# Minibinder design against a putative Pseudomonadota oxidoreductase

The starting design was a four-helix minibinder of 89 residues, set against a putative oxidoreductase from Pseudomonadota (possibly a single domain of it). All structures and binding changes here are computed predictions rather than measurements.

Target: MISTASVAAYDGQIGQAAYAASKGGIVGMTLPIARDLARNGIRNMTIAPGIFGTPMLFGMPQEVQDALAAGVPFPSRLGTPQDYAKLACHIVENDMLNGEVIRLDGAIRLAPK

Starting design: GLWEKFKKLTEEIGEEIFEQLMEAEEDPDKMKATVAKMMKKLSKLSIKSKREKSYMFEYANMYGMFKKMGNEEAMKMFDDVFERKVLNQ

Predicted starting complex, target first:
């Protein structure tokens, strides 16, 4: 089982207190739920994405998109569904990954705004 | 074969598994109850192996998530991974 949190659980911006609390709750529950479900043979993992391309984001001016991409230290681009799928597939194939949260974010740390 | 049976059963119950998990996502007690309920349903569908039930549950959760996102490439990646996982048990 794989849940989606957000880097906002760690680097929450101004105005994101409720969102950060919600995603922080998913982060905090990851290990206990993994332990609770182990008797069922179910693993529990969480992916915390950084800034990923969405239809709403692609509707913004190109300058905004470029600025967000430049804020990603490496690979200096927005995350993609492919990036997420690669990690999720590896988690599926590697049973020893259990009860953990993985940031998938190109080493971004969100600015206060 | 086994992979085709797996996919057919996942198509029959997979959407229900996904929806129930999403409803329980932030409620640990409901999550545990949902898992127990769905595992019992899989047993009624003649899926007896704990490992096979785990695989169907994991596949339904992930496939439903990517289907809702509308990403066919990611769903194909998961099909390939789960086919290997199911055939190698």
């Amino acid at each position: 089982m794989i849940s989606t949190a957000s880097v906002a659980a760690y680097d929450g911006q101004i105005g994101q207190a409720a969102y950060a609390a919600s995603k922080g709750g998913i982060v905090g529950m990851t290990l206990p739920i993994a332990r609770d479900l182990a008797r069922n043979g179910i693993r529990n993992m969480t992916i915390a994405p950084g800034i990923f391309g969405t239809p709403m984001l692609f509707g913004m001016p190109q300058e905004v998109q470029d600025a967000l991409a430049a804020g990603v230290p490496f690979p200096s681009r927005l995350g993609t569904p492919q990036d997420y799928a690669k990690l999720a597939c590896h988690i599926v194939e590697n049973d020893m990954l259990n009860g953990e949260v993985i940031r998938l974010d190109g080493a971004i740390r969100l600015a206060p705004k | 074969g086994l992979w085709e049976k797996f996919k057919k059963l996942t198509e029959e119950i997979g959407e229900e598994i996904f929806e129930q998990l999403m409803e329980a996502e932030e409620d640990p007690d409901k999550m545990k109850a949902t898992v127990a309920k769905m595992m019992k349903k899989l047993s009624k569908l003649s899926i007896k192996s704990k490992r096979e039930k785990s695989y169907m549950f994991e596949y339904a959760n992930m496939y439903g998530m990517f289907k809702k996102m509308g990403n066919e490439e990611a769903m194909k990646m998961f099909d390939d991974v789960f086919e290997r996982k199911v055939l190698n048990q």

The binder's second helix lay against target Met1, Ile33, Leu37 and Ile42. Its third ran from the target's Asn40–Arg43 stretch past Ile2 to Tyr84, and its fourth followed the target helix bearing Cys89 and Val92. Salt bridges reached target Arg43, Glu93 and Asp95. Each step altered the binder and was compared with the baseline, the best design up to that point.

Step 1. K50W+S54N changed two third-helix residues. Lys50 had hydrogen-bonded to the backbone of target Arg39 and touched Asn40, while Ser54 had bonded to the backbone of Gly41. The pair was predicted to be harmful and was dropped. No reliable pose emerged. Larger side chains may have fitted poorly so close to the target backbone, but neither change could be blamed alone.

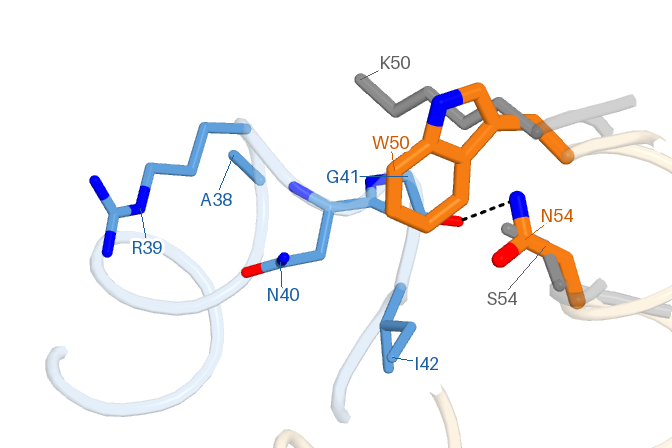
K50W+S54N near target Arg39, Asn40 and Gly41, with old side chains gray, new ones orange and target residues blue. In every panel, a dashed line is a polar contact in that particular model; the text goes by what most predictions agree on, which may be fewer bonds.

Step 2. F57Y added a hydroxyl to a third-helix ring that rested on target Ile42. Predicted binding was weaker, so Phe57 stayed. The variant could not be placed with confidence; a polar group may have been unwelcome in this hydrophobic spot.

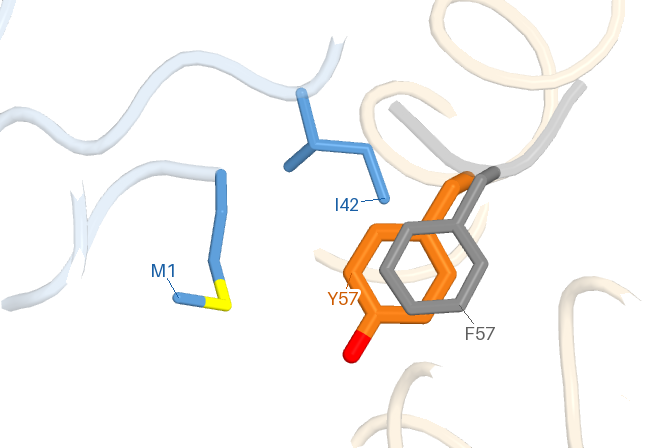
F57Y beside target Met1 and Ile42.

Step 3. N61Q lengthened a third-helix amide that hydrogen-bonded to the backbone of target Ile2. This was predicted to stabilize the complex and became the baseline. Gln61 kept the bond and also met target Met1, although binder Asn71 drew back from Pro81. The extra methylene probably added packing without sacrificing the polar anchor.

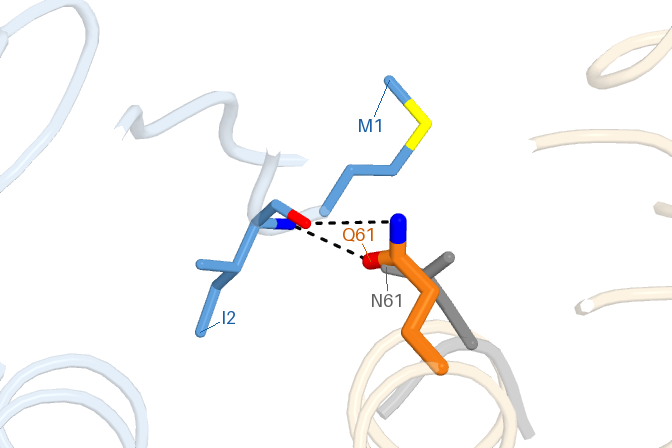
N61Q with target Met1 and Ile2.

Step 4. In E26G+M38Y+E58Y+D80K, loop residue Glu26 had bonded to target Ser22 and touched Ile26, and third-helix Glu58 had paired with Arg43 and touched Val92. Met38 and Asp80 had no lasting target contacts. The set was predicted to be helpful, and all four changes were carried forward. Tyr58 lay against target Met1, Ile42, Arg43 and Val92 and bonded to the Arg43 backbone. Gly26 only grazed Met29, and Tyr38 and Lys80 made no stable contact. Binder Tyr55 gained Val92 and Asp95, while Phe82 left Val92. The broad packing of Tyr58 plausibly outweighed the lost salt bridge, though its contribution was not isolated.

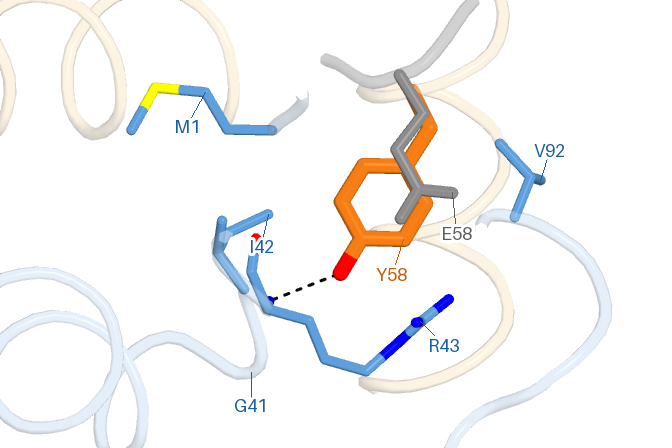
E58Y among target Met1, Ile42, Arg43 and Val92.

Step 5. M31L+F78L replaced second-helix Met31, which touched target Met1 and Ile33, and fourth-helix Phe78, which covered Ala88 and Cys89. Predicted binding was stronger, and both leucines joined the baseline. Leu31 kept both partners, Leu78 kept only Cys89, and a few other hydrophobic contacts disappeared. The contacts did not explain the gain.

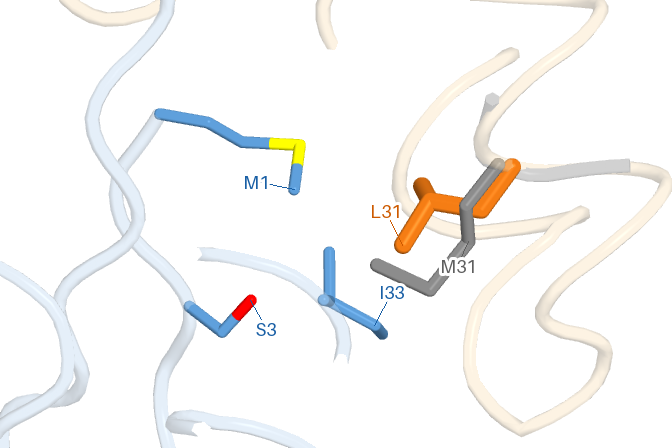
M31L near target Met1 and Ile33.

Step 6. Y55L+M62F altered the third helix, where Tyr55 touched target Val92 and bonded to Asp95, and Met62 touched Ile2. The pair was predicted to destabilize the complex severely and was discarded. Leu55 retained Val92 but could not form the hydrogen bond. Phe62 reached Ile2, Tyr84 and Ala88, while binder Phe57 lost Ile42 and Gln61 lost Met1. The missing bond, a ring too bulky for its site, or both could have been responsible.

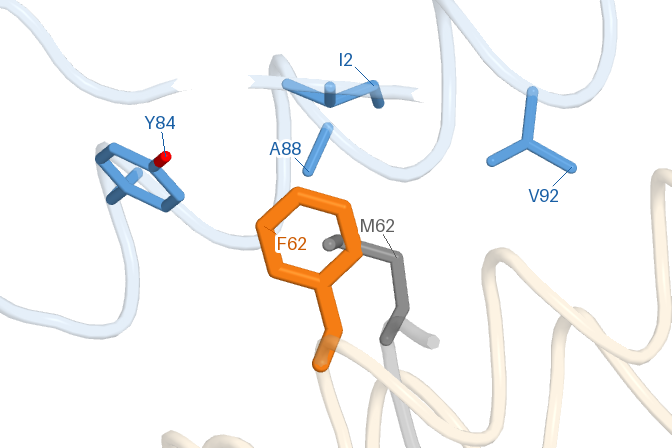
M62F with target Ile2, Tyr84, Ala88 and Val92.

Step 7. V81A shortened a fourth-helix residue that sat against target Val92 and Glu93. The change was predicted to be harmful, and valine remained. Ala81 reached only Glu93. Losing hydrophobic cover over Val92 probably cost more than binder Tyr58 gained from a new bond to the Gly41 backbone.

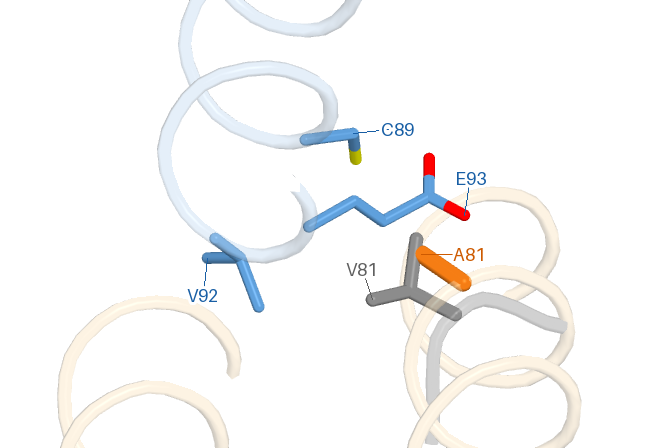
V81A facing target Cys89, Val92 and Glu93.

Step 8. M39E put a carboxylate in the second helix, where methionine leaned on target Ile42. Predicted binding was much weaker, and the baseline stood. Glu39 still touched Ile42 and added a hydrogen bond to Asn40, which likely could not repay the cost of shielding a charge from water beside a hydrophobic residue.

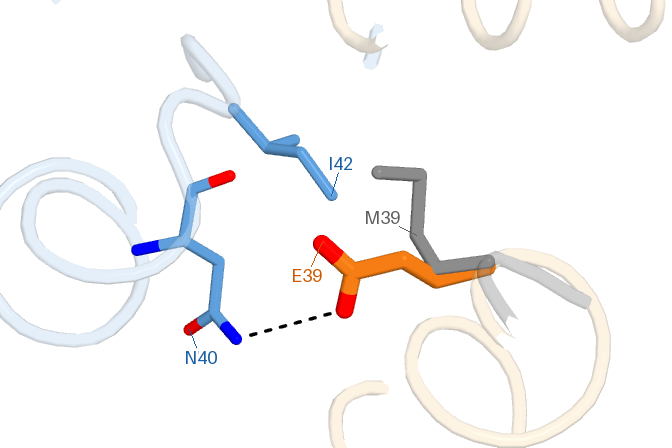
M39E next to target Asn40 and Ile42.

Step 9. N71V changed a loop residue that only brushed target Pro81 and Gln82. It was predicted to be harmless but no better, and was not adopted. Val71 settled against both residues, and binder Phe66 gained Ala88 and Cys89. The added contacts brought no evident benefit, perhaps because position 71 lay at the rim.

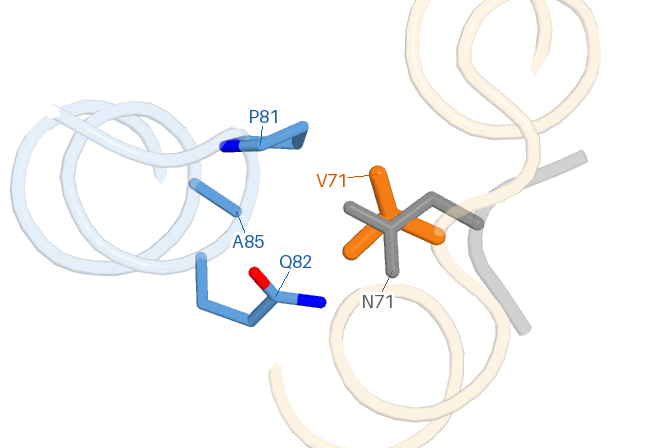
N71V near target Pro81, Gln82 and Ala85.

Step 10. P28L+L31I+R51M+R84K spanned three helices. Pro28 had touched target Met29, Leu31 had touched Met1 and Ile33, and Arg51 and Arg84 had formed salt bridges with Asp95 and Glu93, respectively. The combination was predicted to be very harmful and was rejected. Leu28 met Asp36 instead, and Ile31 traded Ile33 for Leu37. Lys84 preserved its salt bridge, whereas Met51 merely touched Asp95. A shifted second helix and the lost charge pair were both plausible causes.

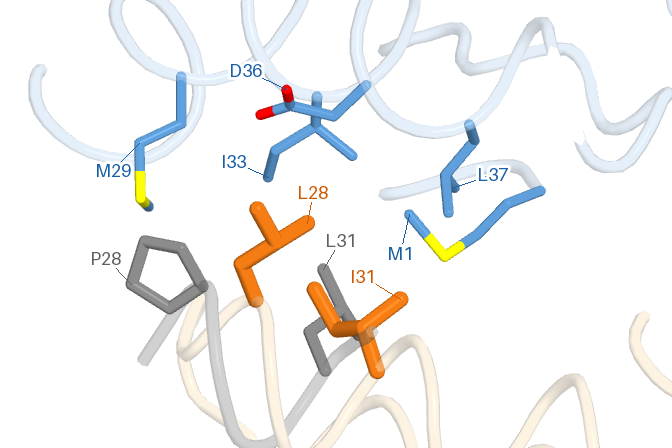
P28L+L31I with target Met1, Met29, Ile33, Asp36 and Leu37.

Step 11. N71D placed a negative charge on the loop residue skimming target Pro81 and Gln82. Predicted binding was essentially unchanged, so Asn71 stayed. Asp71 made equally faint contact, consistent with an exposed, tolerant position.

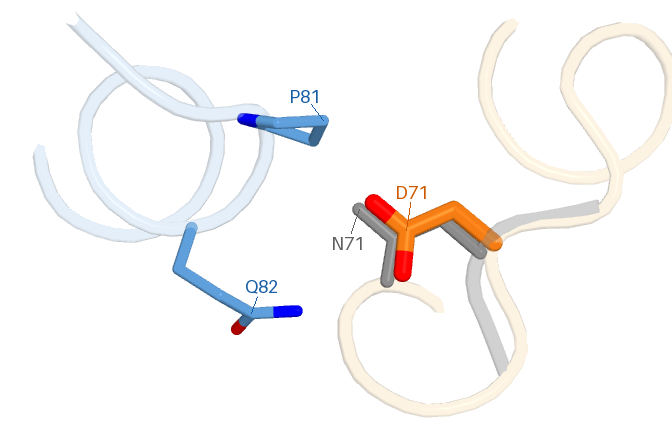
N71D beside target Pro81 and Gln82.

Step 12. K50R+F57Q replaced Lys50, which bonded to the target Arg39 backbone and touched Asn40 and Gly41, and Phe57, which rested on Ile42. Together they were predicted to destabilize the complex greatly, and neither was kept. No dependable pose was obtained. As in step 2, added polarity at position 57 was a suspect, though Arg50 may have contributed.

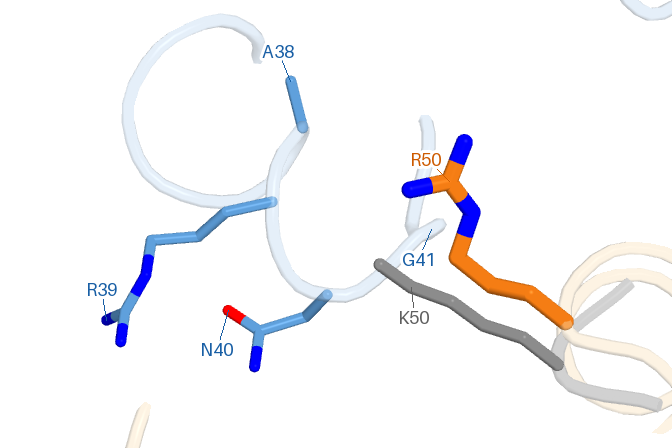
K50R alongside target Arg39, Asn40 and Gly41.

Step 13. In L21I+R51Y+N71H+R84N, first-helix Leu21 had grazed target Met1, Asn71 had grazed Pro81 and Gln82, and the arginines had paired with Asp95 and Glu93. Predicted binding was far weaker, leaving the baseline as it was. Ile21 and His71 made firmer contact with Met1 and Pro81, but Tyr51 and Asn84 held nothing steadily, and binder Lys50 lost its backbone bond. Removing both salt bridges was the likeliest explanation.

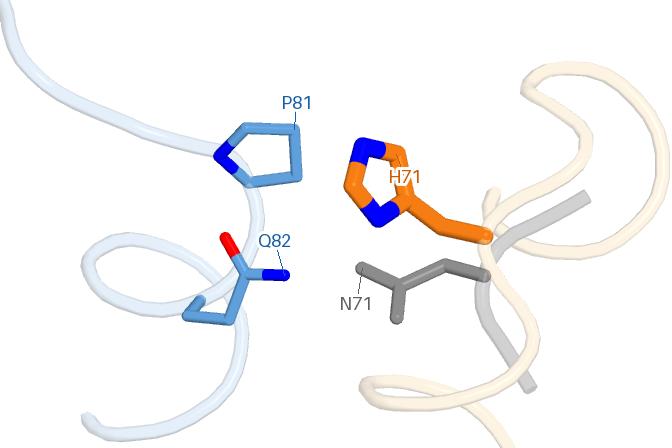
N71H near target Pro81 and Gln82.

Step 14. M39F+M62L replaced the methionines touching target Ile42 and Ile2, respectively. The pair was predicted to stabilize the complex and formed the new baseline. Phe39 stayed on Ile42 as binder Phe57 and Tyr58 left it, and Leu62 touched Ala88 as well as Ile2. Less flexible hydrophobic side chains may have fitted more snugly. Phe62 had also reached Ala88 in step 6, so that contact alone did not account for the gain.

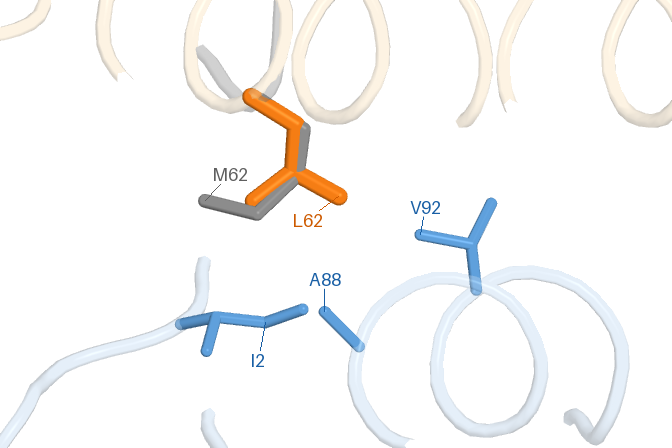
M62L among target Ile2, Ala88 and Val92.

Step 15. E25Q+K50Q neutralized first-helix Glu25, which touched target Ile26, and Lys50, which bonded to the Arg39 backbone and touched Gly41. The changes were predicted to be neutral and were not retained. Gln25 kept Ile26, while Gln50 bonded to the Asn40 backbone instead. This suggested that neither charge was essential.

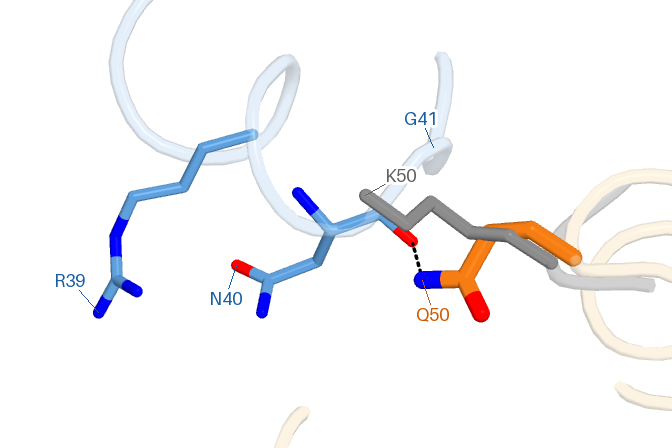
K50Q with target Arg39, Asn40 and Gly41.

Step 16. D27N removed the charge from a loop residue with no persistent target contact. It was predicted to make no real difference, and Asp27 remained. Asn27 also stayed clear of the target, which likely explained the result.

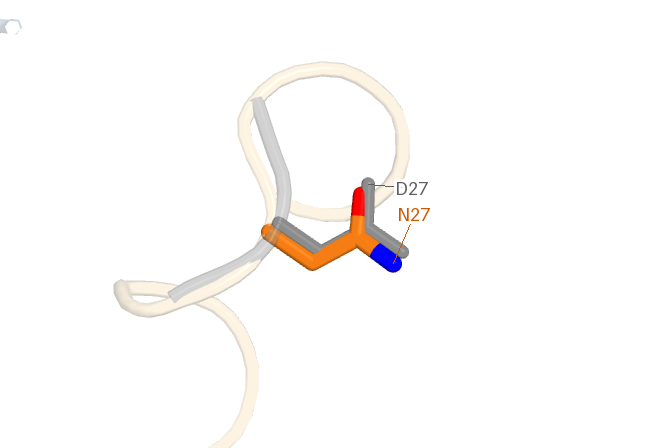
D27N, with no target residue near enough to be drawn.

The best design overall came from step 14 and carried E26G+M31L+M38Y+M39F+E58Y+N61Q+M62L+F78L+D80K. Its interface was modelled with confidence, and its predicted binding was much stronger than that of the start.

Final design: GLWEKFKKLTEEIGEEIFEQLMEAEGDPDKLKATVAKYFKKLSKLSIKSKREKSYMFYYAQLYGMFKKMGNEEAMKMLDKVFERKVLNQ

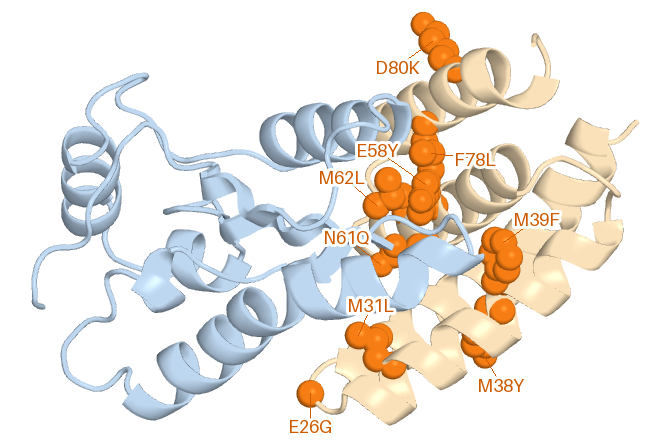
The final complex, with the target pale blue, the binder pale orange and side chains that differ from the start as orange spheres.

The predictions favored a hydrophobic center over target Met1, Ile2, Ile42, Ala88, Cys89 and Val92. The binder supplied it with leucines at 31, 62 and 78, phenylalanines at 39 and 57, and Val81, although several of these arrived only in combination. Tyr58 and Gln61 each joined packing to a hydrogen bond with the target backbone, and small Ser54 bonded to Gly41. The acidic edge appeared to want positive residues at 51 and 84, opposite Asp95 and Glu93, with Tyr55 also bonding to Asp95. Positions 25, 27 and 71 tolerated the substitutions tried, and 50 accepted glutamine. The predictions argued against a negative charge at 39, polarity at 57 and alanine at 81, and less certainly against bulk at 50, 54 or 62 and giving up the salt bridges at 51 and 84.